# Designing an antibody Fv against a DUF2442 domain-containing protein

The target, a DUF2442 domain-containing protein from Pseudomonadota: MPPWKALELDWEVVEARVLAHGVFKVKFADGLEGVVRFAPSAYRGVFAKLRDPAEFNKLYVNDYFVTWPGELDLAPDAMHHFIKESGEWLLQ

The starting Fv, each chain numbered sequentially: VH: DVKLQESGGGSVKLGGSLKLSCVVSGFTFSDSLMSWVRQTPEKRLELVAVISHDGGTTYYPDNVKGRFTISRDNAENTLYLQMSSLKSEDTALYYCARSQSPIRPIDYWGQGTSVTVSS VL: DIQLTQSPASLAVSLGQRATISCRASQSVSTYGIDYLHWYQHKPGQPPKLLIKYARKLESGVPARFSGSGSGTDFTLNIHPVEEEDTATYYCQHYDNYPYTFGGGTKLEIK

Here is the predicted structure of the unmutated complex.
């Protein structure tokens, strides 16, 4: 293995794409794929600004995390777990 | 090139006050979570304060809560720590530290500024 | 609060040998199989440097002779082979909940 290729951890996010306001598709390093949905209750605290679809659409992958500008991350812990169980995670 | 530069350390008497500054460059300061971490004379590392990217949320451990205030000026790329009611236990090397978010580790540290509290 | 206990407090290792540093958490720092436990190197006169994140992942630019293992409450940093430039104090840190805390540090010396 070339020394500049780091092994990815299974739960690391490698792709994410917005499907609709409050809904995105994610792919993990282990090949698992699924959908994350924001319930209306999820738009609180630091996530309140994501009620604006324009802000939600700025989603990107940064260092294997799902990220929005302004230090907003979703940790893949519960996300990977629930997508593995049922194909989706409803963020509440 | 990332740079974090602390200043404002020095010697101060018990019960005194001191304000530390940290000027940063090489990353988007206004998108970063910032912290002060101190190294005691016994070489222990302790979290001192945390501030969110926009200054809207702060956190302090119990041993400094009410005595220390973290703040930031995003226009000047500068982080601050106002310390008051200083105790001998506050003697330490104070580091400015950056994280990309509350769930990621510190990836950039400054060189530190020394604070000595004496009777 | 989660307390991290490092052992040993200091360690002397010959060049080319293995250094093993332990970090034990007072309660689990794992959530859904992700270990929020990180390792830092602090050389005299330099700022601390992130080495390993999430127990096992090497930070970019860190030599492959550093490795991390463990899960839940018991974690290990290994350095093999040890080189002269590895003289430093090593700290573990959890970053799962505030207040995040550091281990007490392990000073590594080359004999």
């Amino acid at each position: 293995m070339p020394p500049w290729k780091a092994l990815e951890l299974d739960w690391e996010v490698v792709e994410a794409r917005v499907l609709a306001h409050g809904v995105f598709k994610v792919k993990f390093a282990d090949g698992l794929e699924g959908v994350v949905r924001f319930a209306p209750s999820a738009y609180r605290g630091v996530f309140a600004k994501l009620r604006d679809p324009a802000e939600f659409n700025k989603l990107y992958v940064n260092d294997y995390f799902v990220t929005w500008p302004g230090e907003l991350d979703l940790a893949p812990d519960a996300m990977h777990h629930f997508i593995k169980e049922s194909g989706e995670w409803l963020l509440q | 090139d990332v740079k974090l530069q602390e200043s404002g350390g020095g010697s101060v008497k018990l019960g005194g006050s001191l304000k530390l500054s940290c000027v940063v460059s090489g990353f988007t300061f206004s998108d970063s979570l910032m912290s002060w971490v101190r190294q005691t004379p016994e070489k222990r590392l302790e979290l001192v304060a945390v501030i969110s990217h926009d200054g809207g949320t702060t956190y302090y451990p119990d041993n400094v809560k009410g005595r220390f205030t973290i703040s930031r000026d995003n226009a000047e790329n500068t982080l601050y720590l106002q310390m008051s009611s200083l105790k001998s236990e506050d003697t330490a090397l104070y580091y400015c530290a950056r994280s990309q978010s509350p769930i990621r580790p510190i990836d950039y540290w400054g060189q530190g500024t020394s604070v000595t509290v004496s009777s | 609060d989660i307390q991290l206990t490092q052992s040993p407090a200091s360690l002397a290792v010959s060049l080319g040998q293995r250094a093993t540093i332990s970090c034990r958490a007072s309660q689990s720092v794992s959530t859904y199989g992700i270990d929020y436990l990180h390792w830092y190197q602090h050389k005299p006169g330099q700022p601390p440097k992130l080495l390993i994140k999430y127990a096992r992942k090497l930070e970019s630019g860190v030599p492959a002779r550093f490795s991390g293992s463990g899960s839940g409450t018991d974690f290990t940093l290994n350095i093999h082979p040890v080189e002269e430039e590895d003289t430093a104090t090593y700290y573990c840190q959890h970053y799962d909940n505030y207040p995040y805390t550091f281990g007490g540090g392990t000073k590594l010396e080359i004999k």

All structures and binding changes here are computer predictions, not laboratory observations.

## Heavy L33R + light K57V

What happens when heavy CDR-H1 gains a charge and light CDR-L2 loses one? This candidate is predicted to bind far more weakly than its parent, the starting design, which stays. Heavy L33 rested against target E71, and light K57 formed a salt bridge with target E12. The candidate has no reliable modelled position on the target, and either swap could be responsible.

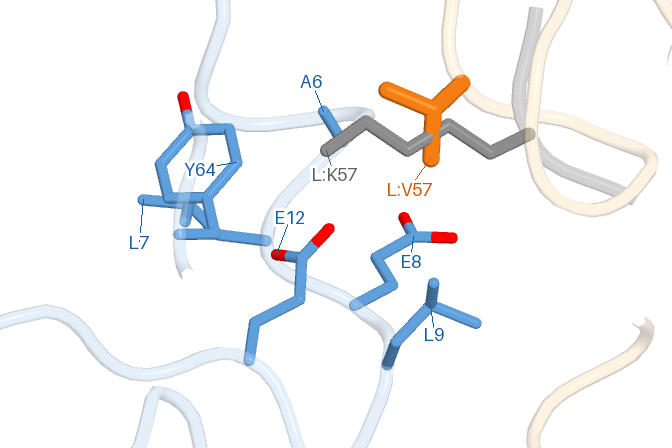
Light K57V near target E12 and Y64, with the old side chain gray, the new one orange and target residues blue. Only one of the repeated predictions is pictured each time, with dashes for its possible hydrogen bonds; the text goes by what most predictions agree on, which may be fewer bonds.

## Heavy R104S

Can serine stand in for arginine in CDR-H3? Predicted binding is much weaker, and the swap is dropped. Heavy R104 hydrogen-bonded to target N62 and T67, lay against F65 and formed a salt bridge with D73. Serine has neither the reach nor the charge, which may explain why no convincing complex emerges.

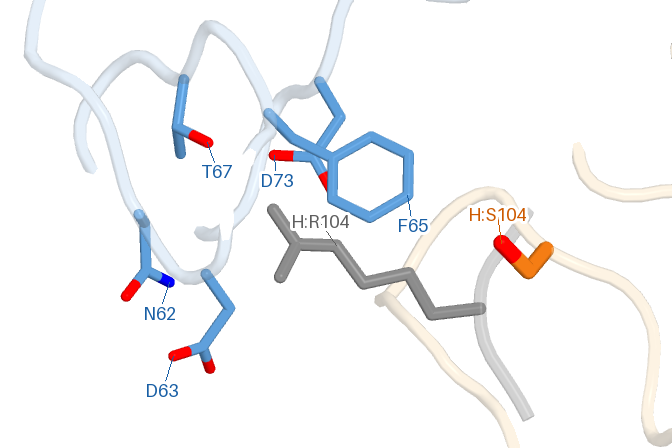
Heavy R104S beside target N62, F65, T67 and D73.

## Heavy Q100F

How does an aromatic ring fare earlier in that loop? The candidate is predicted to bind more tightly and becomes the parent. Heavy Q100 hydrogen-bonded to target N62, whereas phenylalanine lies against both N62 and T67. Covering this strand surface seems worth more than the polar bond, though a new contact between light R56 and target L9 may contribute.

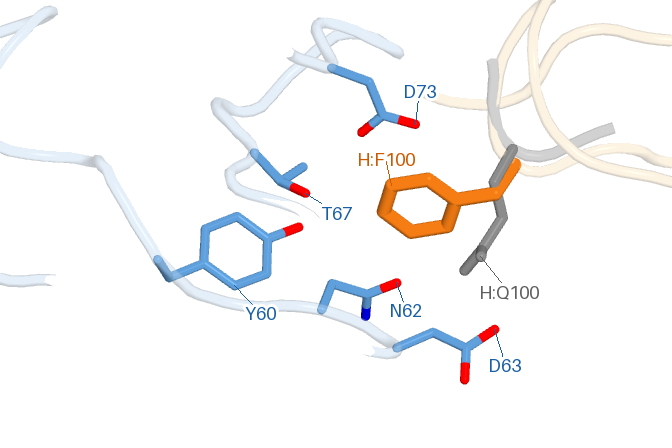
Heavy Q100F beside target N62 and T67.

## Light K57V

What does this swap do alone? It is predicted to bind far more weakly, with no dependable pose, so lysine stays. Light K57 touched target Y64 as well as pairing with E12. Short, neutral valine cannot make that salt bridge, and this swap may have been enough to undo the first candidate too.

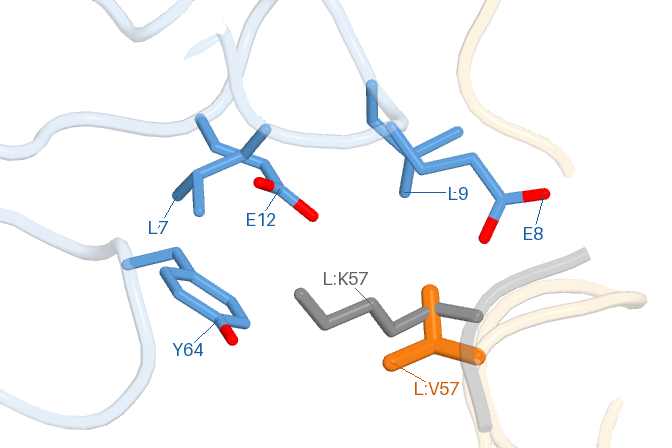
Light K57V near target E12 and Y64.

## Light D35S

Does removing an acid from CDR-L1 matter? Predicted binding is essentially unchanged, and the parent is retained. Neither aspartate nor serine keeps a lasting contact with the target, consistent with a position outside the interface.

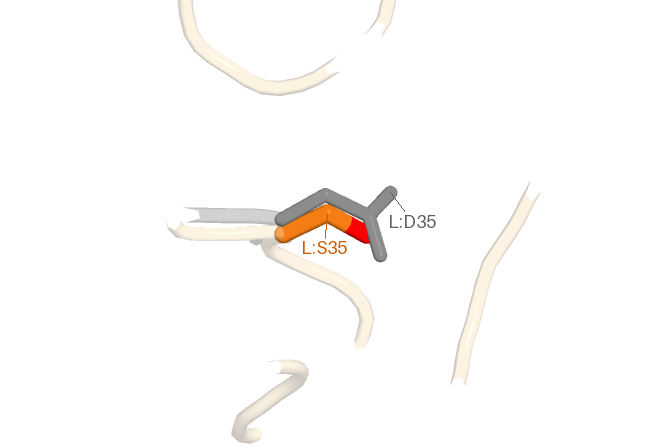
Light D35S, with no target residue near enough to draw.

## Heavy R104A

And if this arginine becomes alanine? The candidate is predicted to bind much more weakly, finds no credible pose and is discarded. A methyl group cannot bridge to target D73 or hydrogen-bond with N62 and T67. Since serine fared similarly, heavy R104's length and charged tip probably anchor the loop.

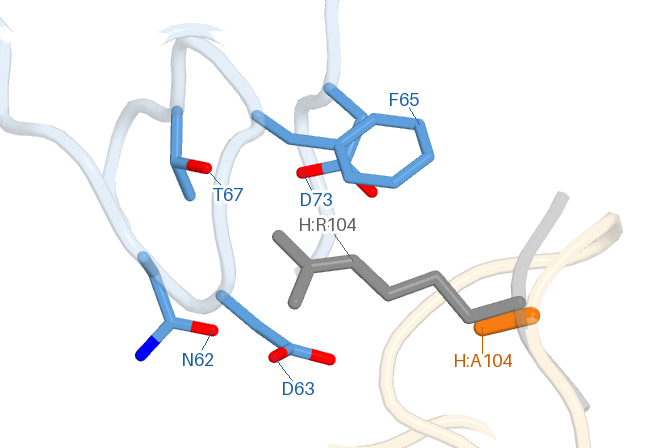
Heavy R104A laid onto the parent's pose, near target N62, T67 and D73.

## Heavy L33I

Is leucine interchangeable with its isomer? The candidate is predicted to bind more weakly, so leucine remains. In this parent heavy L33 only grazes target E71. Isoleucine sits against it more fully, while light R56 loses touch with target L9. These shifts do not clearly explain the result.

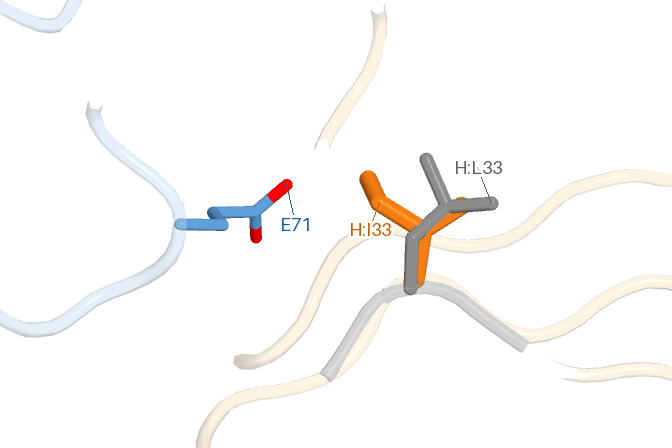
Heavy L33I beside target E71.

## Heavy S101Y

What about tyrosine for a CDR-H3 serine? Binding is predicted to be far weaker, and the parent stands. Heavy S101 nestled against target E71 and D73, hydrogen-bonding to D73. The candidate cannot be placed with confidence, perhaps because tyrosine's ring is too bulky for this spot.

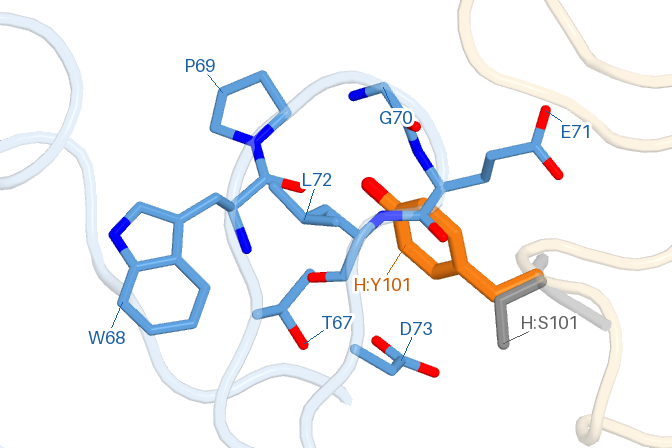
Heavy S101Y laid onto the parent's pose, near target E71 and D73.

## Heavy H53S + light P99L

How do swaps in CDR-H2 and CDR-L3 fare together? The pair is predicted to bind more tightly, and both carry forward. Serine at heavy 53 gives up histidine's side-chain hydrogen bond to target E71, keeps the backbone one and adds a bond to the backbone of G70. Light 99 has no persistent target contact in either form.

Meanwhile, target D77 trades its hydrogen bond with light Y36 for bonds with light T31 and the backbones of light Y32 and I34. That rearrangement may help, but neither swap can be credited alone.

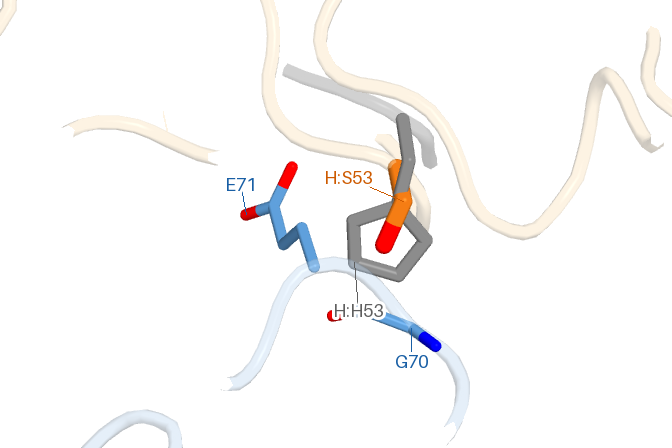
Heavy H53S beside target G70 and E71.

## Light I34M

What comes of an unbranched hydrophobic side chain in CDR-L1? Tighter binding is predicted, making this the new parent. Methionine keeps isoleucine's contacts with target W11, P76 and D77, including the backbone hydrogen bond to D77, and also reaches F65. Its flexible chain probably fills this largely nonpolar patch more completely.

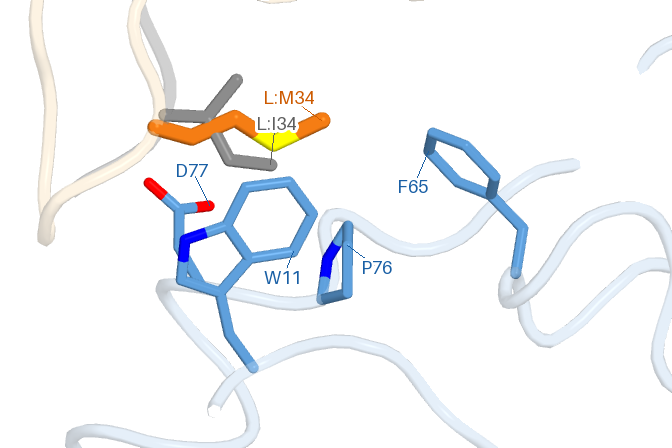
Light I34M among target W11, F65, P76 and D77.

## Heavy D31F + light G33L

What if both CDR1 loops gain a hydrophobic residue? The candidate is predicted to bind more weakly, and neither swap is kept. Phenylalanine at heavy 31 still meets target P69 and G70 but loses aspartate's hydrogen bond to the G70 backbone. Leucine at light 33 only skims the target.

Light Y36 regains its bond to target D77, but the backbones of light Y32 and M34 lose theirs, and M34 leaves target F65. Either swap might account for the decline.

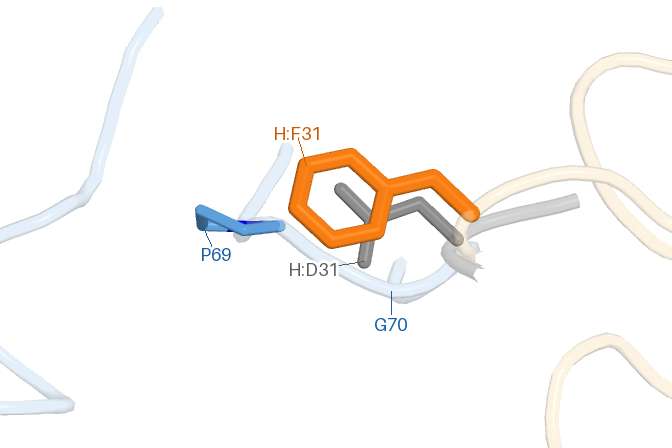
Heavy D31F beside target P69 and G70.

## Light Y95H

What does histidine do in place of a CDR-L3 tyrosine? This candidate is predicted to bind more tightly and takes over as parent. Neither residue contacts the target consistently, so the contacts offer no explanation. An indirect effect on loop shape is possible.

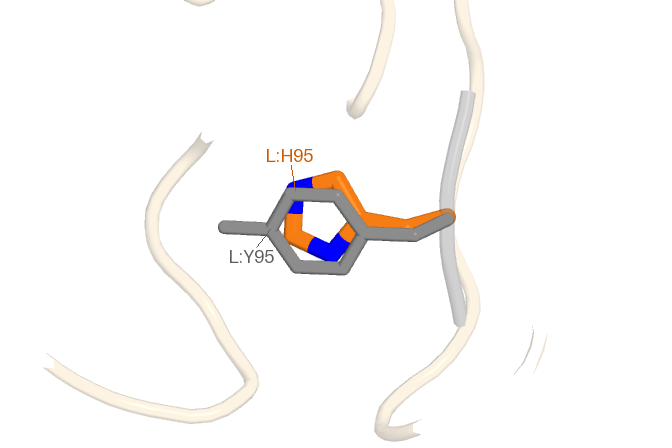
Light Y95H, with no target residue near enough to draw.

## Light Y36F

How much does a single hydroxyl count? Without it, predicted binding is weaker, so tyrosine stays. Light Y36 only brushed target A75, and phenylalanine only brushes D77. However, the backbone bonds from light Y32 and M34 to target D77 disappear, as does heavy D31's contact with target P69. The hydroxyl may help position CDR-L1.

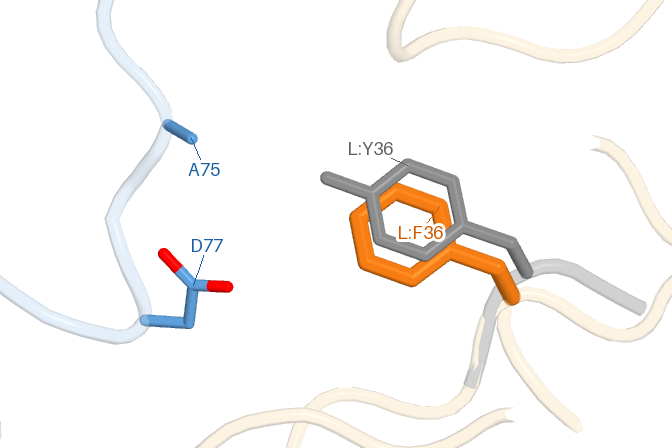
Light Y36F near target A75 and D77.

## Light Y32L

Can leucine replace this CDR-L1 ring? The candidate is predicted to bind more weakly and is set aside. Leucine preserves the backbone bond to target D77 and contacts with D77, A78 and H81, but misses F82. Tyrosine's larger ring apparently covers this helix better.

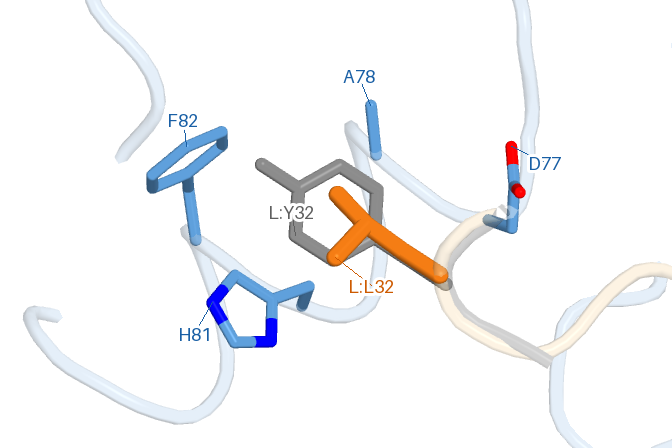
Light Y32L near target D77, A78, H81 and F82.

## Heavy S101H

How does histidine fare at this CDR-H3 position? Predicted binding is much weaker, and serine remains. Histidine bonds to the backbone of target E71 instead of to D73. Heavy L33 and S53 gain bonds to E71, but heavy D31 loses its hold on target P69 and G70. Together with the tyrosine result, this suggests that a ring crowds the site.

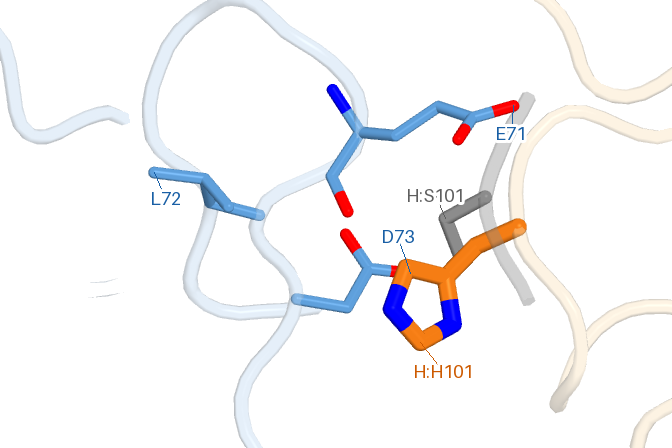
Heavy S101H beside target E71 and D73.

## Heavy S52G

What follows from removing a CDR-H2 side chain altogether? The candidate is predicted to bind about as tightly as the parent, which stays. Serine and glycine both make only glancing contact with target E71, so the hydroxyl seems to contribute little.

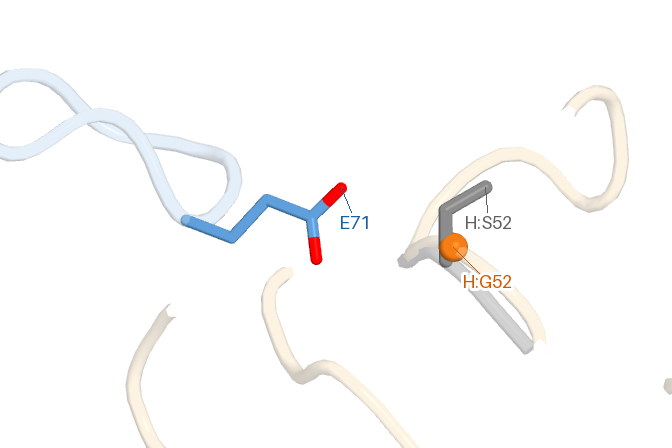
Heavy S52G near target E71.

## Light G33E

What about glutamate for the CDR-L1 glycine? Predicted binding hardly moves, and the swap is not adopted. Glycine scarcely met the target, while glutamate lies against target W11, D77 and H80, hydrogen-bonds to H80 and uses its backbone to bond with W11 and D77. Light R56 also meets target L9. Placing an acid near D77 might offset these gains.

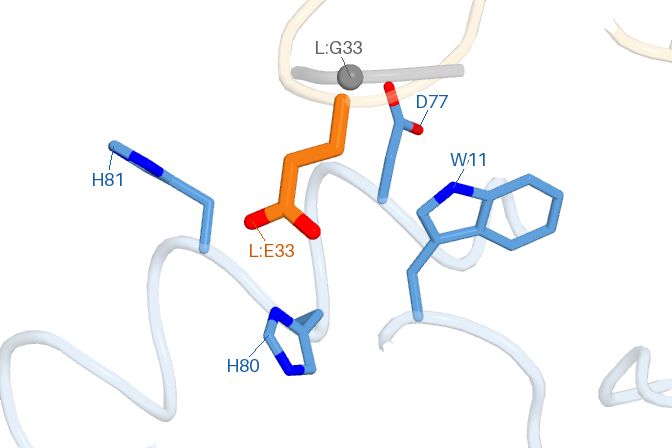
Light G33E among target W11, D77 and H80.

## Light M34Q

Will a polar side chain of similar length serve like methionine? It is predicted to bind far more weakly, leaving the parent in place. Glutamine hydrogen-bonds to target W11 but loses contact with F65 and P76, and the backbone bonds from light 32 and 34 to target D77 vanish. As isoleucine also held P76 and D77, hydrophobic character appears to matter here.

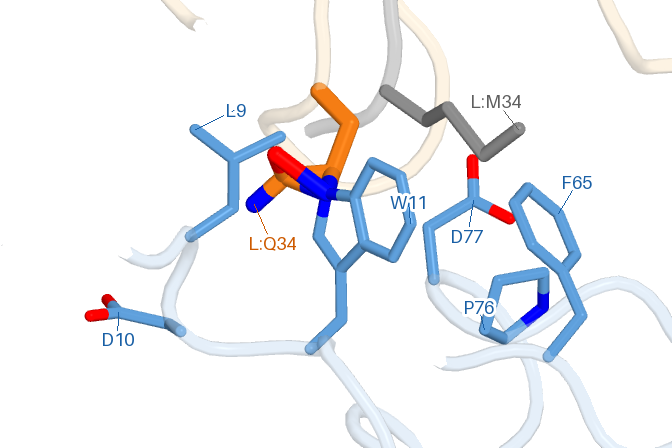
Light M34Q near target W11, F65, P76 and D77.

## What the target wants

The best design carries heavy H53S + Q100F and light I34M + Y95H + P99L. It is predicted to bind far more tightly than the start, with a confidently modelled interface.

Its sequence: VH: DVKLQESGGGSVKLGGSLKLSCVVSGFTFSDSLMSWVRQTPEKRLELVAVISSDGGTTYYPDNVKGRFTISRDNAENTLYLQMSSLKSEDTALYYCARSFSPIRPIDYWGQGTSVTVSS VL: DIQLTQSPASLAVSLGQRATISCRASQSVSTYGMDYLHWYQHKPGQPPKLLIKYARKLESGVPARFSGSGSGTDFTLNIHPVEEEDTATYYCQHHDNYLYTFGGGTKLEIK

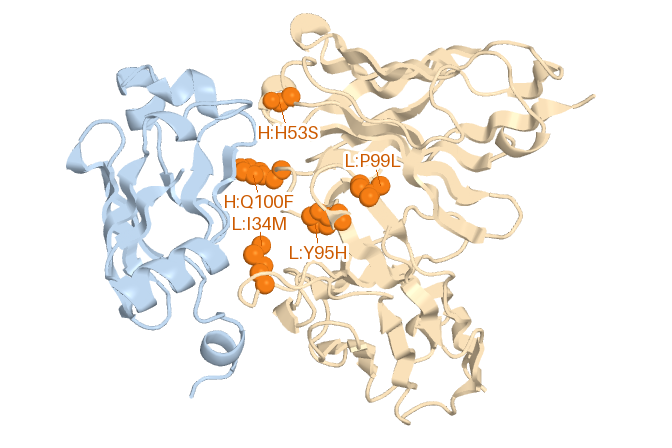
The final complex, with the target pale blue, the binder pale orange and side chains that differ from the start as orange spheres.

On the target's strands, the predictions favor arginine at heavy 104, linking target N62, T67, D63 and D73, with phenylalanine at heavy 100 covering N62 and T67. Heavy 101 does best as a small serine bonded to target D73. Heavy D31 and S53 hold the target's loop around E71, though neither was tested alone.

On the light chain, they favor lysine at 57 opposite target E12, flexible hydrophobic methionine at 34 against target W11, F65 and P76, and tyrosine at 32 reaching target F82. Light Y36 and H95 are also preferred, perhaps for indirect reasons.

The predictions argue against shortening and neutralizing heavy R104 or light K57, putting a ring at heavy 101, making light 34 polar, or disturbing the light CDR-L1 backbone bonds to target D77.